Nanobody design against ribosomal protein bL9

The target is bL9, a protein of the bacterial large ribosomal subunit. Its site combines a helix with neighbouring strands and loops, and the binder is a 125-residue nanobody. All structures and binding outcomes here are computational predictions, with no experimental measurement behind them.

Target sequence: MKLILREMVEGLGKPGDLVEVKAGYGSNFLLPKGLALRASAANERMIEADKARREEAAKVEAQDAEELAIKLSGVVVNVKRKVSEGDVLYGSVTAADIAEVLAEEGFEISKDQISLDHAIKALGGHEIALNLQYGVKAAIKLWVVKDEEE

Starting binder: QVQLVESGGGSVQAGGSLRLSCAASGSIDDNYRIGWFRQAPGKEREGVAALYVENGRTYYANSVKGRFTVSLDNAKNTVYLQMNSLKPEDTALYYCAAIGFVDNDDGTINVKSYWGQGTQVTVSA

The predicted pose of the binder on its target:
């Protein structure tokens, strides 16, 4: 029985591979599980069309991520924090705080996309990396400024 | 250490062309992104174009697509921005920047960036 794989099958092949298997394995496992299709010119064209659509969609999404990265890399955001003596923040600036400020600027960036190993505890300028989709990276400038009480 | 120097700015009438240069002194690793940015008076700085040194891929803001082209001369360590069909709204101080990303052992990413001083572009109606 000749089949075209739809998914990776260990020991057999990868998506798009033409394989020959025993009829019982194909009829009782691969076909009912949706892991393969019967080899035909129509099914080969369908698999190639599906692959082409997925590849084109991925290109478009990667391009959108790169355009966002260009927009973000010039962005400067400010947060105000109270400080103790010696200009140490009473609290800190977290990834969630940065995500909130970016949302106020019209950017939908989740805290999980913001690269911080530790909450920021110092005044001044900080360059912050963002992880966008498809491995695309961006950088913003964050200013932590002293919040003056009257 | 990397120093970036922009040149090629000036005044031009609408519809004209200019070519900006960004000469780098020092080594730029393949993992750097070279970007062109601009800031008009009273506006926020905006990204215009980017080029990945590793593979030469380029990306553009929608406002300049089809009019601007970024390119790299590896031999001269210089990035160019060719600006065609210039409009008065393209008037700005133009910067180039090299933006690098360093992966840390804990999975976080540090940013290292170098910015030029800028070159003025003025487009008159």
């Amino acid at each position: 029985m000749k089949l075209i794989l739809r998914e990776m099958v260990e020991g057999l092949g990868k998506p798009g591979d033409l394989v020959e298997v025993k009829a019982g394995y194909g009829s009782n496992f691969l076909l009912p599980k949706g892991l393969a299709l019967r080899a035909s010119a129509a099914n080969e064209r369908m698999i190639e069309a599906d692959k082409a659509r997925r590849e084109e969609a991925a290109k478009v999404e990667a391009q959108d991520a790169e355009e966002l990265a260009i927009k973000l890399s010039g962005v400067v955001v400010n947060v105000k924090r109270k400080v103790s003596e010696g200009d140490v923040l009473y609290g800190s600036v977290t990834a969630a705080d940065i995500a909130e400020v970016l949302a106020e600027e019209g950017f939908e960036i989740s805290k999980d996309q913001i690269s911080l190993d530790h909450a920021i505890k110092a005044l001044g300028g900080h360059e912050i990396a963002l992880n966008l989709q498809y491995g695309v990276k961006a950088a913003i400038k964050l200013w932590v400024v002293k919040d003056e009480e009257e | 250490q990397v120093q970036l120097v922009e040149s090629g700015g000036g005044s031009v009438q609408a519809g004209g062309s200019l070519r900006l240069s960004c000469a780098a002194s020092g080594s730029i690793d393949d993992n750097y992104r070279i970007g062109w940015f601009r800031q008009a008076p009273g506006k926020e700085r905006e990204g215009v174009a980017a080029l990945y040194v590793e593979n030469g891929r380029t990306y553009y803001a929608n406002s300049v697509k089809g009019r601007f082209t970024v390119s790299l001369d590896n031999a001269k360590n210089t990035v160019y921005l060719q600006m065609n069909s210039l409009k008065p709204e393209d008037t700005a101080l133009y910067y180039c920047a090299a933006i690098g990303f360093v992966d840390n052992d804990d999975g976080t990413i540090n940013v290292k960036s170098y910015w030029g001083q800028g070159t003025q572009v003025t487009v008159s109606a």

Numbering is sequential along each chain, rather than by an antibody scheme. At the start, the binder's CDR2 and framework meet the target helix around Glu66, Ile70 and Ser73. CDR3 covers the strands bearing target Glu127, Ala129 and Lys137 to Ala139, and reaches the target loop from Ser115 to Asp117. Each variant is built on the best design so far, and all substitutions are in the binder.

1. For p.Arg33Gln + p.Val111Ile, the predicted result is a loss of binding relative to the starting design. In CDR1, Arg33 hydrogen-bonds to the target's Lys137 backbone, which the shorter glutamine only grazes. Ile111 in CDR3 adds target Ile128 to valine's contacts, while binder Tyr52 loses its hydrogen bond to target Glu66. The extra packing apparently does not compensate.

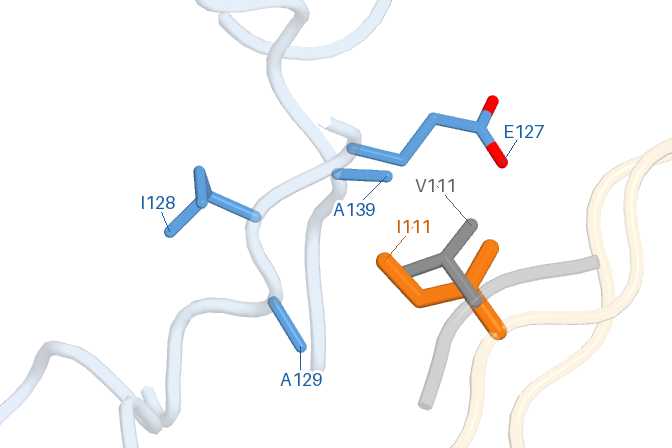
Binder p.Val111Ile beside target Glu127, Ile128, Ala129 and Ala139, with the old side chain gray, the new one orange and target residues blue. In every panel, a dashed line is a polar contact in that particular model; the text follows the consensus of the predictions, so the two can differ.

2. With p.Phe101Leu + p.Val111Pro installed, the nanobody is predicted to be a far inferior binder. Both original CDR3 side chains rest on the target strands, sharing Ala129 and Ala139. The variant has no reliable placement, so any explanation is tentative: leucine offers less flat surface, and proline constrains the backbone.

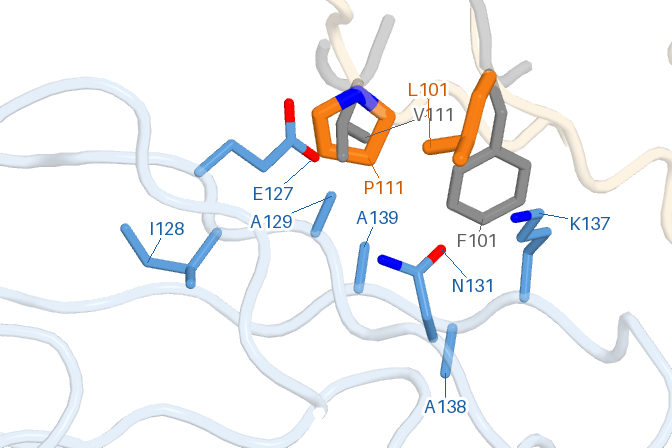
Binder p.Phe101Leu + p.Val111Pro near target Glu127, Ala129, Lys137 and Ala139.

3. The p.Asp106Asn + p.Thr108Tyr variant is expected to leave the binder better able to bind. In CDR3, Asp106 sits near the like charge of target Asp117, whereas neutral asparagine hydrogen-bonds to it, as binder Asn104 now does too. Tyr108 extends threonine's contact with Asp117 across target Ser115 and Leu116. Less repulsion and broader packing plausibly outweigh the lost salt bridge from binder Asp103 to target Lys137. Both substitutions are carried forward.

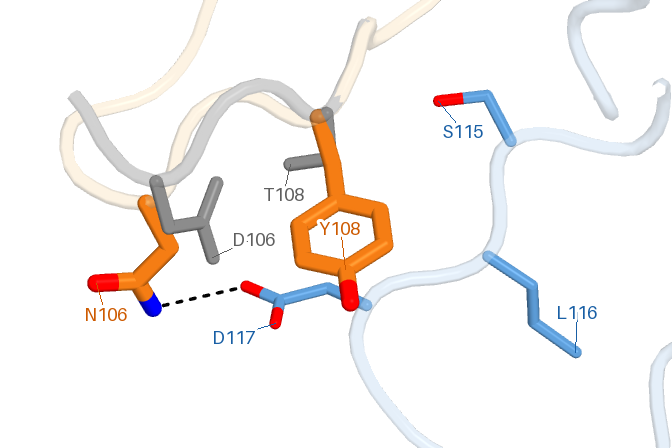
Binder p.Asp106Asn + p.Thr108Tyr beside target Ser115, Leu116 and Asp117.

4. The p.Glu54Asp + p.Thr58Arg + p.Ile109Tyr variant is modelled to engage the target about as strongly as the best design so far. Neither CDR2 position makes steady contact before or after. Tyr109 in CDR3 keeps the backbone hydrogen bond to target Ser115 and the packing on Lys137, but leaves Ala129, while binder Val111 gains target Ile128. The set is not adopted.

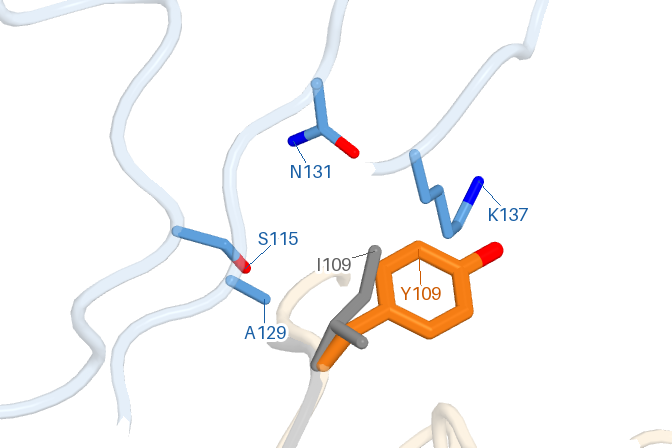
Binder p.Ile109Tyr among target Ser115, Ala129, Asn131 and Lys137.

5. For p.Gly100Arg + p.Asp103Glu + p.Ile109Tyr, the computed effect on binding is favorable. Tyr109 behaves as in variant 4, and neither Arg100 nor Glu103 holds a contact. Elsewhere, binder Asn62 hydrogen-bonds to target Glu67 and binder Ser113 adds a backbone bond to target Glu127. Val111 again reaches target Ile128, while binder Phe37 leaves target Gly74. An indirect effect on CDR3 shape is possible, but no single substitution can be credited. All three are kept.

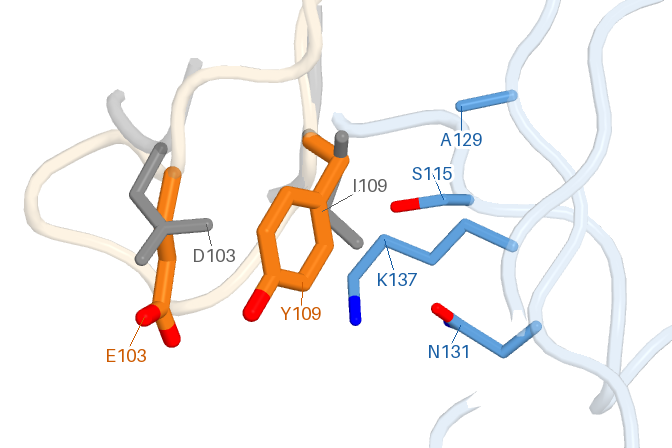
Binder p.Asp103Glu + p.Ile109Tyr near target Ser115, Ala129, Asn131 and Lys137.

6. Predicted binding after p.Ile99Leu + p.Phe101Pro is far worse than that of the best design so far. Ile99 in CDR3 only brushes the target, but Phe101 covers target Ala129 and Lys137 to Ala139. No dependable complex emerges, probably because proline removes that ring and restricts the loop.

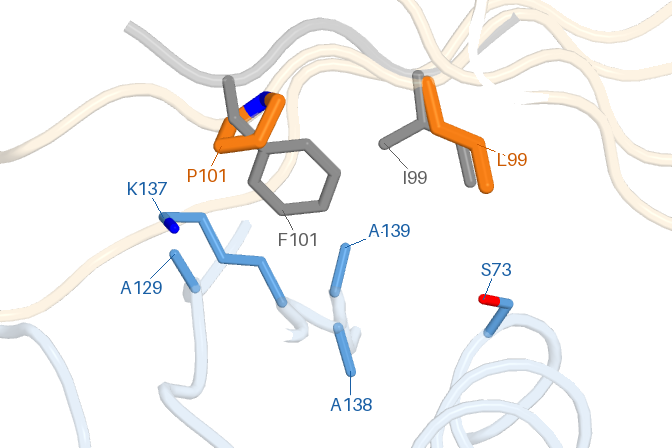
Binder p.Ile99Leu + p.Phe101Pro, laid onto the earlier pose, near target Ser73, Ala129, Lys137 and Ala139.

7. For p.Asn106Asp + p.Tyr109Glu, the prediction is a loss relative to the best design so far. Glu109 keeps the backbone bond to target Ser115 and gains a salt bridge with Lys137. Asp106, however, exchanges a hydrogen bond to target Asp117 for a close approach of two negative charges. That repulsion is the likelier cost, consistent with variant 3.

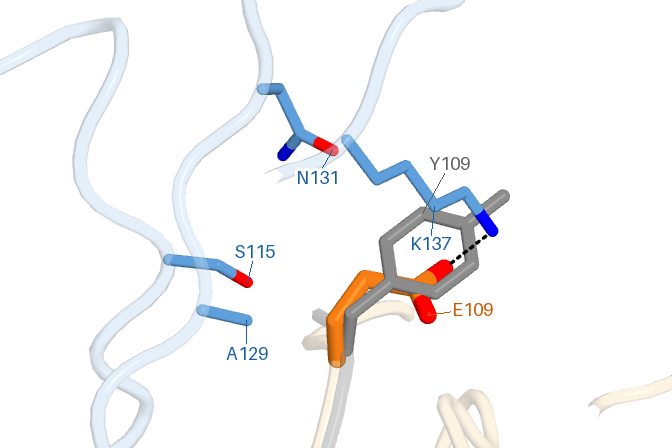
Binder p.Tyr109Glu among target Ser115, Ala129, Asn131 and Lys137.

8. With p.Tyr52Phe + p.Asn106Ala + p.Val111Leu installed, the model gives a far inferior binder. The substitutions remove the groups that hydrogen-bond to target Glu66 and Asp117, and enlarge a side chain seated on the target strands. The binder cannot be placed with confidence, and the three effects cannot be separated.

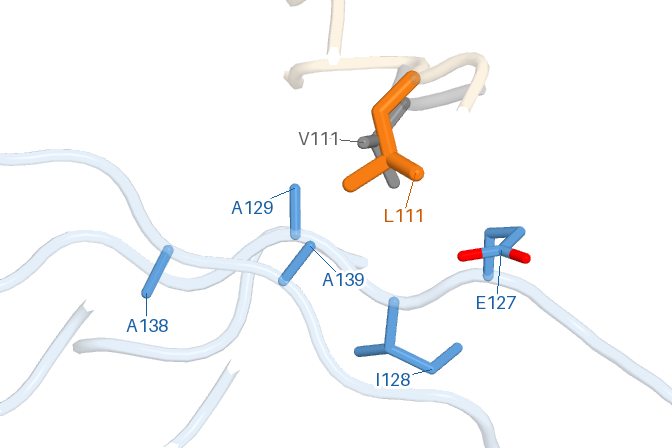
Binder p.Val111Leu beside target Glu127, Ile128, Ala129 and Ala139.

9. The p.Tyr52Phe + p.Asn104Phe variant is expected to leave the binder less able to bind. Phe52 in CDR2 still rests on target Glu66 but cannot hydrogen-bond to it. Phe104 lies against target Ser115 and Asp117, and both asparagine bonds to Asp117 disappear, as does binder Tyr108's contact with target Leu116. Despite new contacts from binder Tyr59 and Gly107, this acidic loop seems to prefer its polar partners.

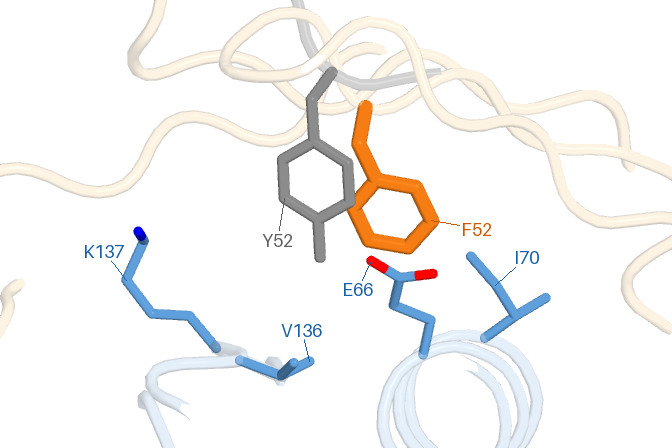
Binder p.Tyr52Phe near target Glu66, Ile70, Val136 and Lys137.

10. The p.Arg57Gln + p.Tyr108Trp variant is predicted to engage the target less strongly than the best design so far. Position 57 in CDR2 has no stable contact either way. Trp108 shifts toward target Ile114, keeping Ser115 but leaving Leu116 and Asp117, which suggests that a larger ring need not cover this loop better.

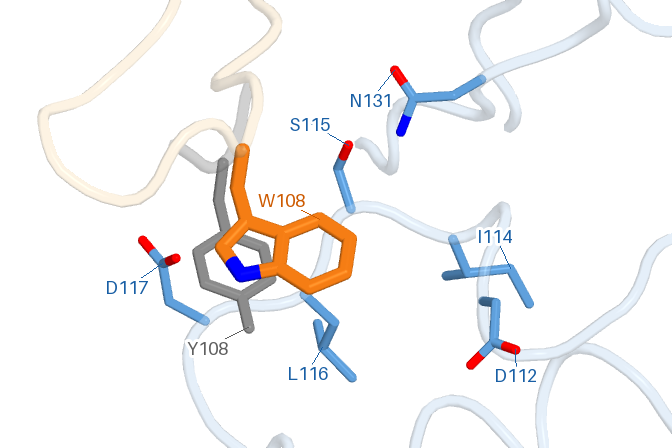
Binder p.Tyr108Trp beside target Ile114, Ser115, Leu116 and Asp117.

11. For p.Phe101Trp + p.Lys112Pro, the computed effect on binding is strongly unfavorable. Lys112 in CDR3 hardly meets target Glu127, but it lies between binder Val111 and Ser113, which both engage that residue. Proline could distort this stretch while tryptophan alters the fit on the strands, though without a credible pose neither idea can be checked.

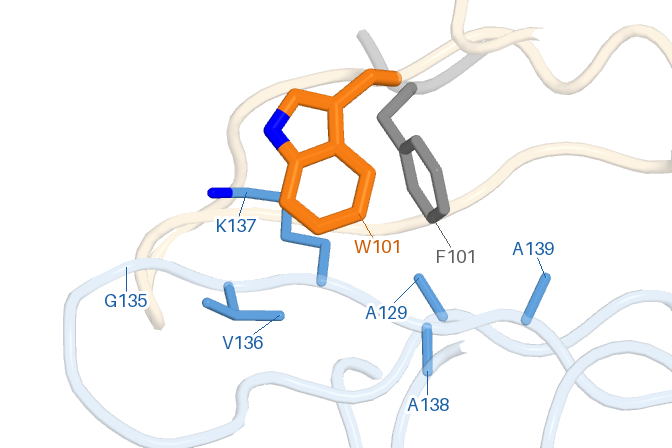
Binder p.Phe101Trp, laid onto the earlier pose, near target Ala129, Lys137, Ala138 and Ala139.

12. Modelled binding after p.Tyr52Asn + p.Ser113Tyr is far worse than that of the best design so far. Asn52 scarcely reaches target Glu66, which now forms a salt bridge with binder Arg33. Tyr113 leans on target Glu127 and Ala139 but loses both of serine's hydrogen bonds to Glu127. A small polar residue probably suits this strand better than a bulky ring.

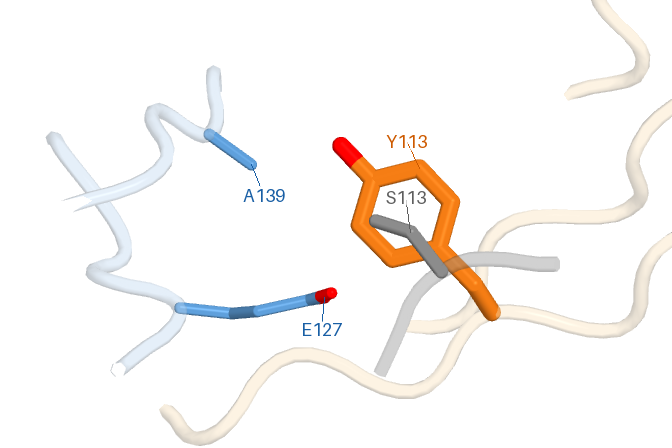
Binder p.Ser113Tyr beside target Glu127 and Ala139.

13. For p.Arg57Phe + p.Phe101Gln, the predicted result is a large loss relative to the best design so far. Position 57 again makes no lasting contact. Gln101 retains target Lys137 but gives up Ala129, Ala138 and Ala139. Those small nonpolar residues offer an amide little, so the missing ring is the likely cause.

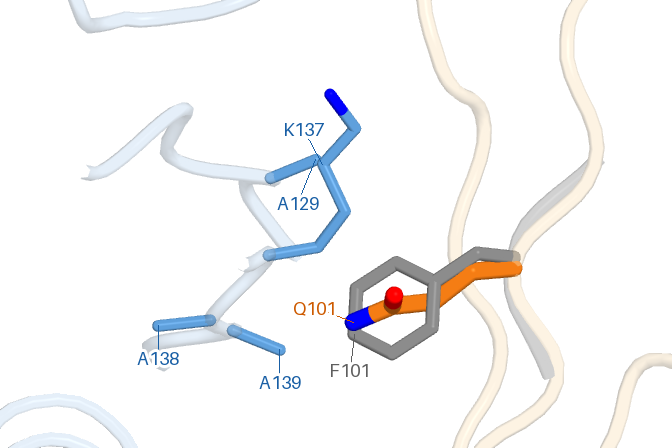
Binder p.Phe101Gln beside target Ala129, Lys137, Ala138 and Ala139.

14. With p.Arg33Pro + p.Lys112Arg installed, the nanobody is expected to be a much poorer binder. Arg33 links the target's helix and strand through hydrogen bonds to Ser73 and the Lys137 backbone. Proline makes neither, and the CDR2 contacts around target Glu66 rearrange. Arg112 loses only a faint contact, which points to position 33.

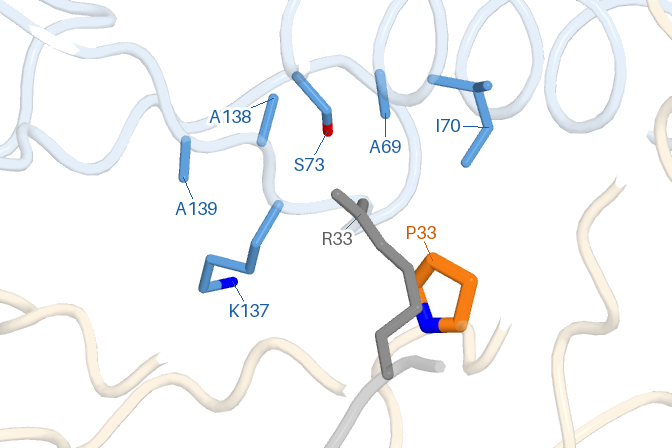
Binder p.Arg33Pro near target Ala69, Ile70, Ser73 and Lys137.

15. The p.Phe101Trp + p.Tyr108Trp + p.Tyr109Phe variant is predicted to leave the binder less able to bind. Trp108 this time keeps tyrosine's loop contacts and hydrogen-bonds to target Asp117. However, Trp101 loses target Ala129 and Ala139, and Phe109 comes off Lys137 while keeping its backbone bond. Thinner coverage of the strands may outweigh the gain at the loop.

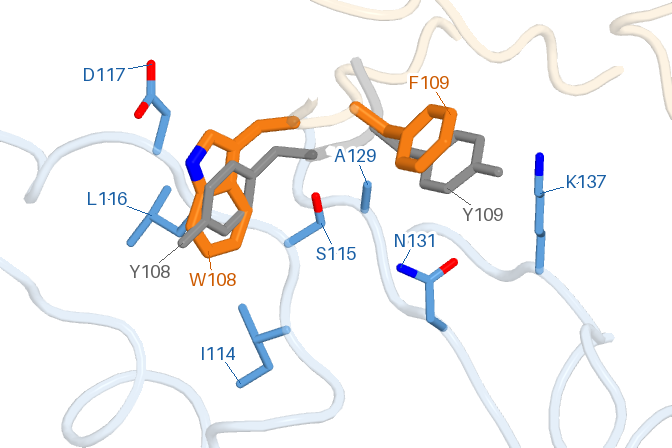
Binder p.Tyr108Trp + p.Tyr109Phe near target Ser115, Leu116, Asp117 and Lys137.

16. The p.Phe101Leu + p.Tyr108Lys + p.Ser113Arg variant is modelled to engage the target less strongly than the best design so far. The binder adopts a different pose: Leu101 moves to target Ala58 and Lys59, Arg113 forms a salt bridge with target Glu66, and Lys108 has no steady partner. Replacing three CDR3 contact residues together appears to forfeit the original fit.

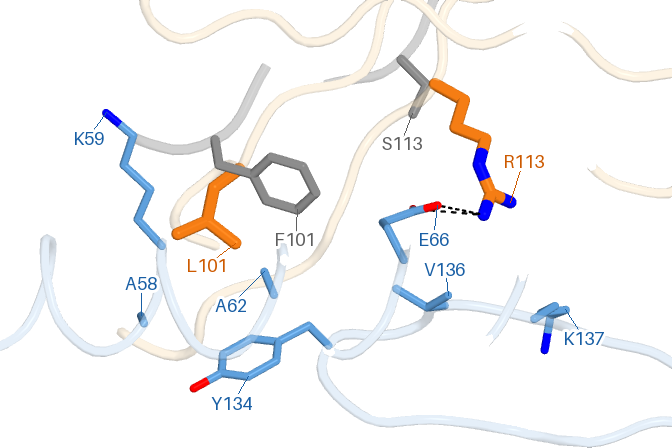
Binder p.Phe101Leu + p.Ser113Arg, with the old binder laid onto the new pose, near target Ala58, Lys59 and Glu66.

17. For p.Ala50Phe + p.Tyr109Gln, the computed effect on binding is about neutral. Phe50 in CDR2 meets target Ile70 just as alanine does. Gln109 preserves the backbone bond to target Ser115 and the packing on Lys137, adding a hydrogen bond to that lysine. Both positions seem tolerant, and neither substitution is adopted.

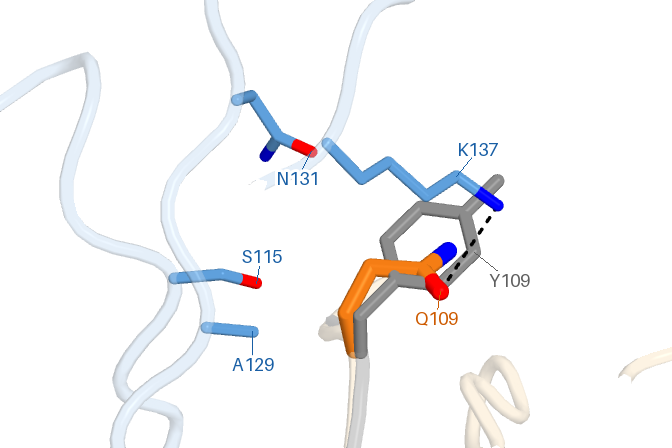
Binder p.Tyr109Gln among target Ser115, Ala129, Asn131 and Lys137.

18. Predicted binding after p.Tyr52Ser + p.Thr58Arg is better than that of the best design so far. Ser52 gives up tyrosine's hydrogen bond and packing with target Glu66, and Arg58 only grazes that residue. Yet binder Arg57, previously unengaged, now lies against Glu66 and hydrogen-bonds to the target's Tyr134 backbone. Binder Tyr59 also replaces Ala50 on target Ile70. Removing the ring may make room for Arg57, although the similarly small Asn52 brings no such contact in variant 12, so Arg58 may matter too. Both substitutions are kept.

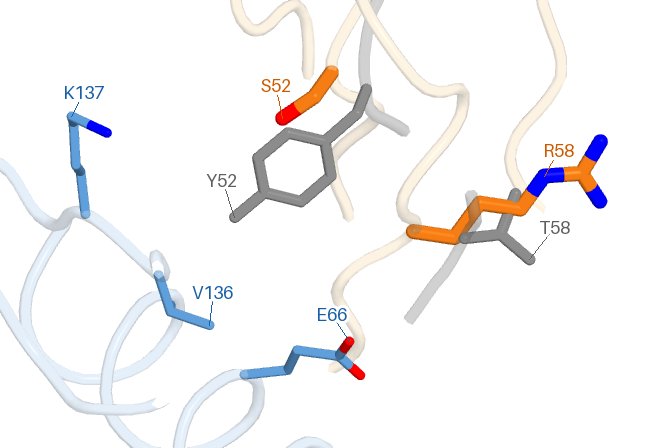
Binder p.Tyr52Ser + p.Thr58Arg near target Glu66, Val136 and Lys137.

Variant 18 is the best design overall and is predicted to bind far better than the start, with a confidently modelled interface. It carries p.Tyr52Ser + p.Thr58Arg + p.Gly100Arg + p.Asp103Glu + p.Asp106Asn + p.Thr108Tyr + p.Ile109Tyr.

Final binder: QVQLVESGGGSVQAGGSLRLSCAASGSIDDNYRIGWFRQAPGKEREGVAALSVENGRRYYANSVKGRFTVSLDNAKNTVYLQMNSLKPEDTALYYCAAIRFVENDNGYYNVKSYWGQGTQVTVSA

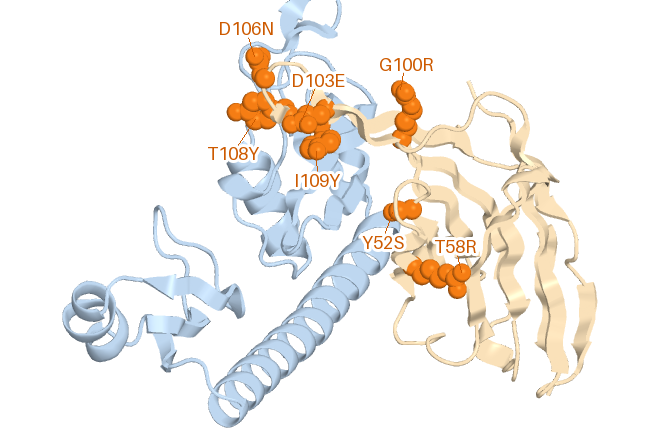
The whole final complex, with the target pale blue, the binder pale orange and side chains that differ from the start as orange spheres.

On the target strands, the predictions favor the flat ring of binder Phe101 and the compact Val111 over target Ala129 and Ala139. They also favor a small hydrogen-bonding Ser113 at target Glu127, and the long reach of Arg33 to the target's Lys137 backbone. Every variant altering one of these four binder residues fares worse, although always alongside other substitutions.

At the target loop, they favor neutral amides at binder positions 104 and 106 facing Asp117, with Tyr108 across target Ser115 to Asp117. Binder position 109 bonds to Ser115 through its backbone and accepts isoleucine, tyrosine or glutamine against target Lys137. At the helix, the preferred arrangement has binder Arg57 forming a salt bridge with target Glu66, binder Tyr59 packing on target Glu66, Ala69 and Ile70, and binder Phe37 against target Ser73.

The predictions argue against an acidic side chain beside target Asp117, against trading the hydrogen bonds to Asp117 or Glu127 for bulk, and against proline at binder positions 33, 101, 111 or 112.